A binder for this site on bacterial shikimate kinase faces a mostly helical surface where nonpolar and aromatic side chains lie among acidic and basic ones. It has to cover the former without stranding a charge. All structures and binding effects described here are computed, and none has been measured.

Target sequence: MYQNNIFLIGMMCAGKSSLAPLLSKDLGIPYIDTDKDISSFLNLNIKEIFEQYGEEKFRILEATYFLEHIKKKQYIYATGGGIVLNKKNCSAMNKYGITILLDTPLDTIYQRFSKTSNNRPLFNIKQNKKNLISLWNKRKSLYYNCADLIIDTQQKSLNQIKEEIIKKIK

Starting binder, an 81-residue minibinder: QELTREDMIVIFAMLYAPFGGRPDVHDELRKMNDEEFEEVMEELREKMDKRFGKSSSEKVKRKRDFFSKMLKMLFRSLERQ

The predicted pose of the binder on its target:
């Protein structure tokens, strides 16, 4: 069966953190949520980290943590939405496992974000739809170029997405 | 790529903050030579050991591993400076 890492990439609220535990259960390997780990370790949410240290410094920590950890095998990673901004992260993901883009419609992402707390940096609720479209346009090609497998999540349950992934990685 | 000296200072300051790092530590770190920087990295290691000591909690264990890996990376990067 699959013996490498699985990297979930995509926009915030695309379903990465919800899907990773389900894949973990079925594949019998552990999962890591990179944003949640960093937040837990620093006792700050991502928004607070950006406010206190800036995005650039967060990206240095994120890449340093990520590139060291993924040398291990048989982990599922729910990655931060900006993981693809550092080209070295994408190269390492392609080297150490399979990279899966959760391609979730922006309207769905917008609805999910509107229902949750606004802890995500770079997302302003007052202009959130316009800002979300702008963010996607900046990142779209990076996601597509980084991914080994692209999963259209539209009109699919988490279980359906999980089963599709498992079938495709066999 | 190797961490720059500024990258090392930024990363250390972020790691140190949960253990009581001072607001002016970034400026102080920038003034330090290698021996002085190594000393503050050892100080952080000691604070980590005291705080995470003998916990069997998986959450604490993963946190300890994170800080340990980050410090190890900083020590190695400093040796290459």
């Amino acid at each position: 069966m699959y013996q490498n890492n699985i990297f979930l990439i995509g926009m915030m609220c695309a379903g990465k953190s919800s899907l990773a535990p389900l894949l973990s259960k079925d594949l019998g390997i552990p999962y890591i949520d990179t944003d949640k780990d960093i937040s837990s370790f620093l006792n700050l949410n991502i928004k607070e980290i950006f406010e206190q240290y800036g995005e650039e410094k967060f990206r240095i920590l994120e890449a340093t943590y990520f590139l060291e950890h993924i040398k291990k095998k048989q982990y599922i990673y729910a990655t931060g939405g900006g993981i693809v901004l550092n080209k070295k992260n994408c190269s390492a993901m392609n080297k150490y496992g399979i990279t899966i883009l959760l391609d979730t419609p922006l309207d769905t992402i917008y609805q999910r974000f509107s229902k949750t707390s606004n802890n995500r940096p770079l997302f302003n609720i007052k202009q959130n739809k316009k800002n979300l479209i702008s963010l996607w346009n900046k990142r779209k090609s990076l996601y597509y170029n980084c991914a080994d497998l692209i999963i259209d999540t539209q009109q699919k349950s988490l279980n359906q997405i999980k089963e599709e992934i498992i079938k495709k990685i066999k | 790529q190797e961490l720059t000296r500024e990258d090392m200072i930024v990363i250390f300051a972020m790691l140190y903050a949960p253990f009581g790092g001072r607001p002016d530590v970034h400026d102080e770190l920038r003034k330090m030579n290698d021996e002085e920087f190594e000393e503050v990295m050892e100080e952080l290691r000691e604070k980590m050991d005291k705080r995470f000591g003998k916990s069997s909690s998986e959450k604490v264990k993963r946190k300890r591993d994170f800080f340990s890996k980050m410090l190890k990376m900083l020590f190695r990067s400093l040796e290459r400076q």

The binder meets the target mainly through helices 1 and 4. Each step edits the template, meaning the best design up to that point.

Step 1 combines R62D and K63R in helix 4, where R62 forms a salt bridge with target D37 and K63 lies against target F41. For predicted binding, the pair is strongly detrimental. No reliable binding arrangement emerges. Setting an aspartate opposite D37 would turn attraction into repulsion, although K63R may also contribute.

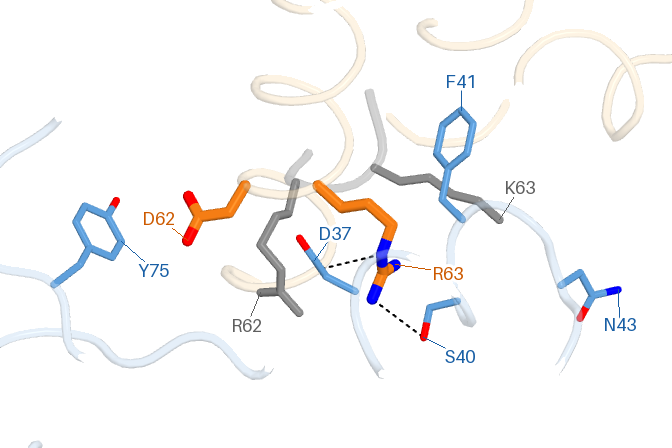
R62D and K63R near target D37, S40 and F41, with old side chains in gray, new ones in orange and target residues in blue. Dashes in these pictures mark polar contacts in a single prediction; the discussion ignores those that don't recur across predictions.

Step 2 makes F67E and M70F in the same helix. F67 rests on target F41, and M70 on target T64 and Y65. The result is likely a much poorer binder than the template, and it cannot be placed on the target with confidence. A carboxylate is an unsuitable partner for the F41 ring, and a rigid phenylalanine may not fit where methionine bends, but the two effects cannot be separated.

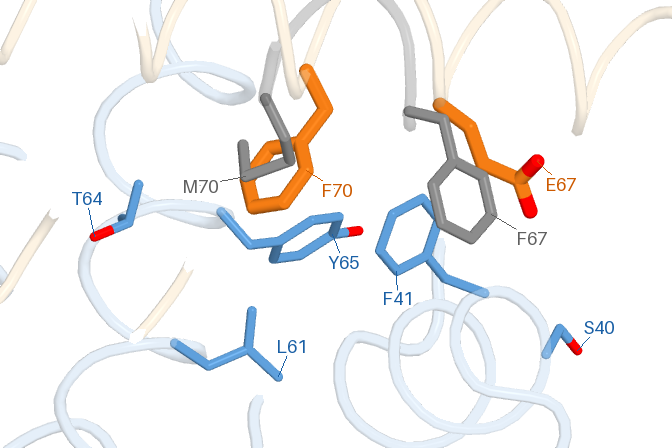
F67E and M70F with target F41, L61, T64 and Y65.

Step 3 introduces P23L at a loop position with no persistent target contact. Predicted binding stays about where it was. The leucine reaches target Y53, while binder I11 picks up target T64 and binder H26 meets target K57. These added contacts bring no evident benefit, and the template keeps its proline.

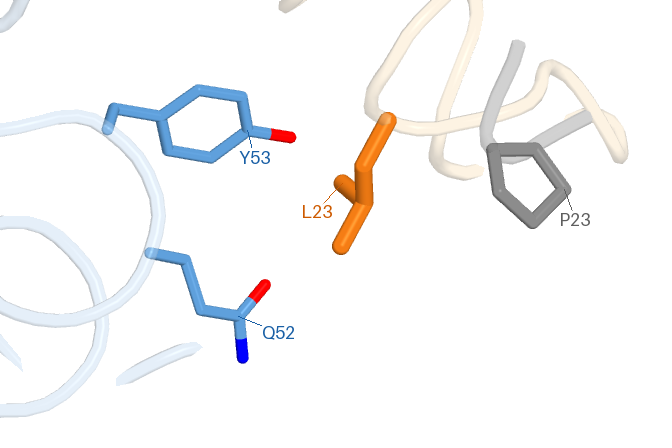
P23L beside target Q52 and Y53.

Step 4 pairs L3P with F66W. L3, in the N-terminal loop, only grazes target T64, whereas F66 in helix 4 sits against target F41, L61 and Y65. Modelled binding deteriorates sharply, leaving no dependable bound structure. The larger indole may overfill the space among those three residues, though an effect of proline on the loop cannot be excluded.

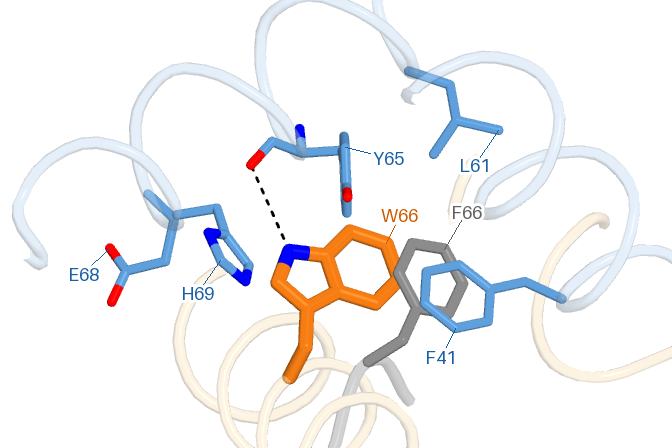
F66W among target F41, L61 and Y65.

Step 5 applies P18E and K63Q. Loop residue P18 contacts target L42, and K63 contacts target F41. Together the edits greatly decrease the expected affinity. E18 still touches L42, and Q63 exchanges F41 for a hydrogen bond to the backbone of target S40. Charge beside a leucine and lost cover on F41 are both plausible costs. Binder R76 also comes close to the like charge of target K71.

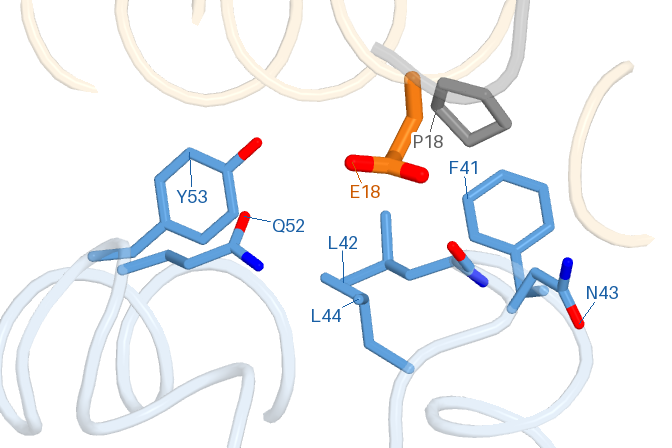
P18E near target F41, L42 and Y53.

Step 6 is M14G, at a helix 1 residue that spans target Y53, K57 and L61. In the prediction this edit is highly detrimental, and no convincing docked arrangement remains. Glycine probably leaves a cavity where the methionine was, and it may also destabilize the helix.

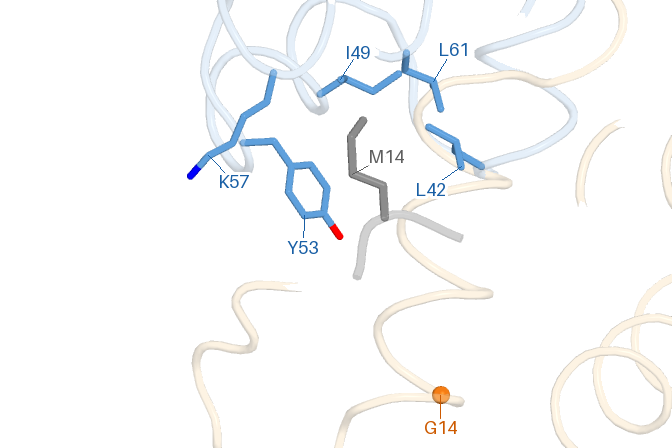
M14G, with the variant superposed on the template's pose, near target Y53, K57 and L61.

Step 7 tests R62M alone, at the arginine paired with target D37. This variant is likely a poorer binder than the template. Methionine scarcely reaches D37, and new contacts elsewhere, including binder V10 with target I60, do not compensate. Together with step 1, this suggests that position 62 needs its positive charge as well as its length.

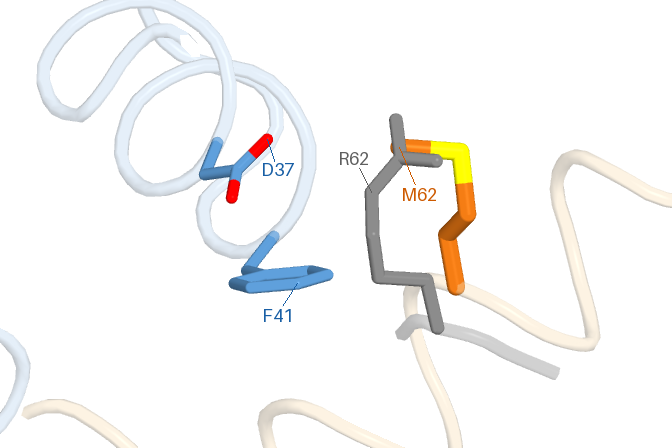
R62M with target D37 and F41.

Step 8 joins Q1M and M73V. The N-terminal Q1 just brushes target K88, and M73 in helix 4 leans on target E68. Predicted binding goes up, and both edits enter the template. M1 lies across target A63, T64 and L67, while V73 touches T64 as well as E68. Binder I11 also gains target T64, and binder H26 forms a hydrogen bond to target K57. Fuller nonpolar cover around T64 may explain the gain, which cannot be assigned to either edit alone.

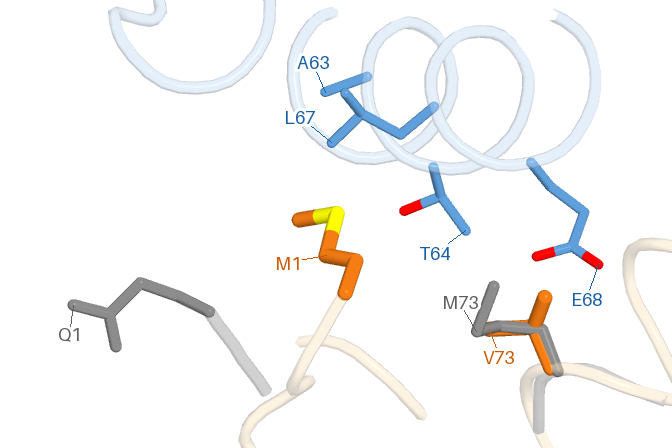
Q1M and M73V, with the earlier binder superposed on the new pose, near target A63, T64, L67 and E68.

Step 9 makes H26Q in helix 2, replacing the histidine that hydrogen-bonds to target K57. Computed binding worsens markedly. Glutamine holds no lasting contact, and the binder shifts on the target. Some contacts form, but binder I11, P18 and M70 lose target I60, L42 and Y65, respectively. The histidine may help fix the binder's position in a way the more flexible amide cannot.

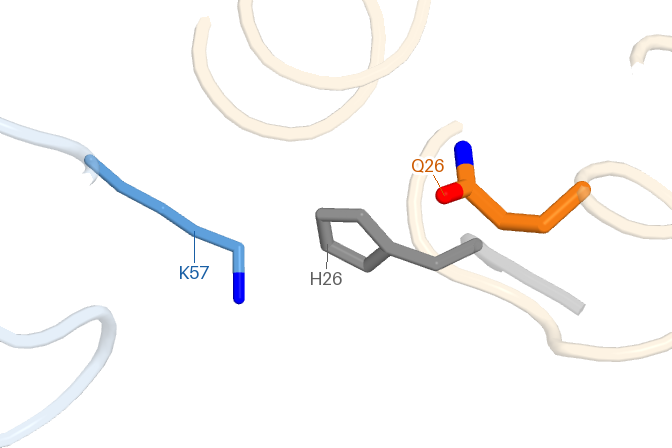
H26Q and target K57.

Step 10 places R76P in helix 4, where the arginine forms a salt bridge with target E68 and lies close to the like-charged target K71. The change substantially lowers the predicted affinity. Proline makes no stable target contact, and binder M1, I11 and M14 each lose a partner, although binder D7 gains a salt bridge with target K57. Loss of the E68 pairing and distortion of the helix probably outweigh any relief from repulsion.

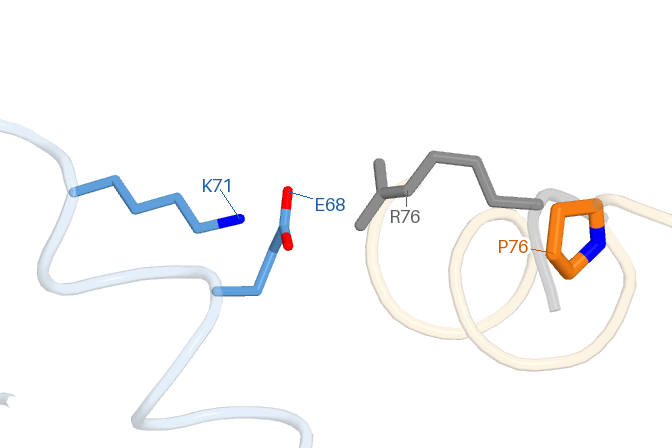
R76P with target E68 and K71.

Step 11 is L3F, at the loop leucine that lightly touches target T64. The edit is expected to be very detrimental to binding. The ring does settle on T64, but binder M1 loses target T64 and L67, and binder D7 loses target I60. The added bulk seems to displace neighbors from their own contacts.

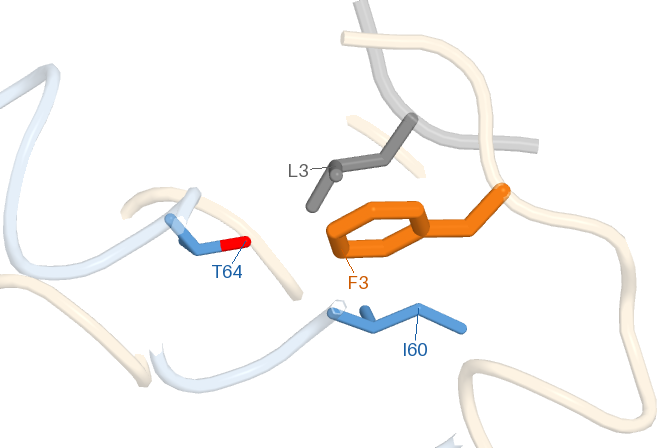
L3F beside target I60 and T64.

Step 12 introduces K69T in helix 4, where the lysine rests against target E68. The product is likely a better binder and becomes the template. Threonine contacts target Y65 and E68, and binder K72 gains a salt bridge with E68. A short, neutral side chain may fit more closely and free E68 for that pairing. It also removes a charge that, in the starting design, lies near the target's own K72.

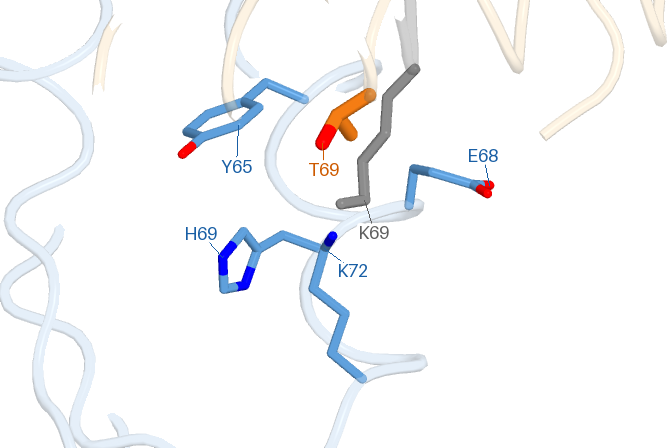
K69T among target Y65, E68, H69 and K72.

Step 13 combines I11Y and M70V. I11 in helix 1 contacts target I60, L61 and T64, and M70 contacts target L61, T64 and Y65. Predicted binding falls steeply. Y11 lies against target K57, I60 and L61 and hydrogen-bonds to the backbone of K57 and L61, while V70 retains only L61. Binder M14 loses target K57 and binder P18 loses target L42, suggesting that the ring disturbs the seating of helix 1.

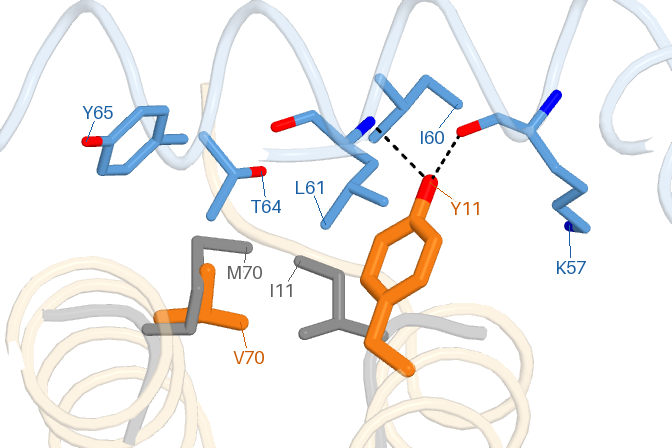
I11Y and M70V with target K57, I60, L61, T64 and Y65.

Step 14 pairs I11V with M70V, replacing the same two residues around target L61 and T64. Modelled binding improves, and both valines are carried forward. V11 contacts target L61 and T64, V70 contacts target L61 and Y65, and binder T69 gains target H69. Since steps 13 and 14 differ only at position 11, the tyrosine accounts for the gap between them. Two compact side chains may let the helices seat more closely, but neither valine is tested alone.

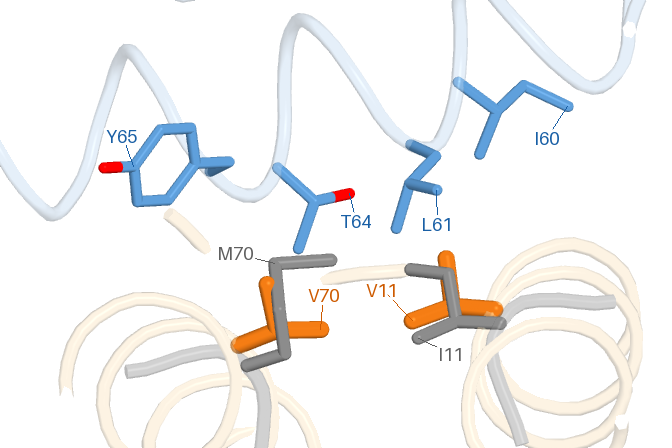
I11V and M70V with target I60, L61, T64 and Y65.

Step 15 makes K59L at a helix 4 residue that has only marginal contact with target S40. The edit does not appreciably alter the predicted affinity. Leucine is just as distant, so the position appears peripheral, and the lysine stays.

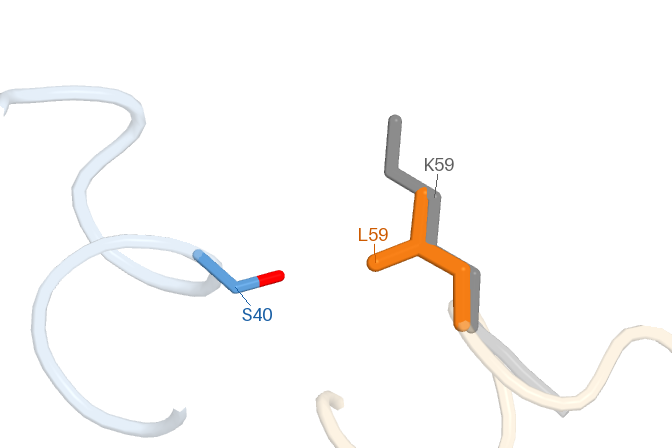
K59L near target S40.

The best design overall comes from step 14. It carries Q1M, I11V, K69T, M70V and M73V, and is predicted to bind far better than the starting binder, with a confidently modelled interface.

Final binder: MELTREDMIVVFAMLYAPFGGRPDVHDELRKMNDEEFEEVMEELREKMDKRFGKSSSEKVKRKRDFFSTVLKVLFRSLERQ

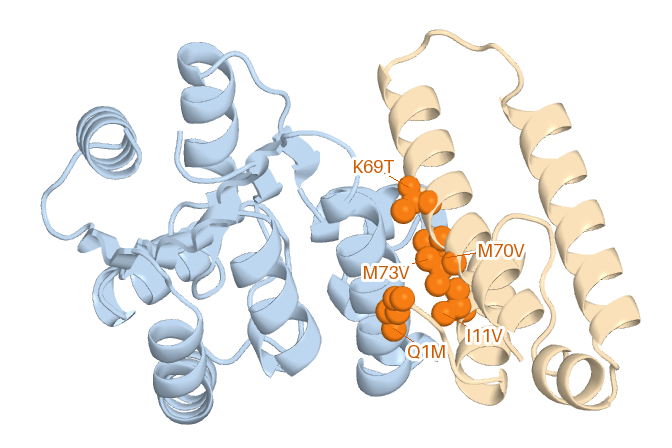
The final complex, with the target in pale blue, the binder in pale orange and side chains that differ from the start as orange spheres.

The predictions favor a closely fitted nonpolar core. Binder M14 covers target Y53, K57 and L61, while binder F66, F67, L15 and P18 gather around target F41. Along target L61 to E68, the preferred combination is compact, with valine at binder positions 11, 70 and 73 and threonine at 69, and binder M1 extends the cover to target L67. Around this core, the models favor binder R62 opposite target D37, H26 near target K57, and binder K72 and R76 opposite target E68.

They disfavor aromatic bulk at binder positions 3 and 11, glycine at 14, proline at 76, and loss of the arginine at 62 or the histidine at 26. Acidic residues at 18 and 67 and larger rings at 66 and 70 are also suspect, though each is seen only alongside another edit. Leucine at 23 or 59 offers no predicted advantage.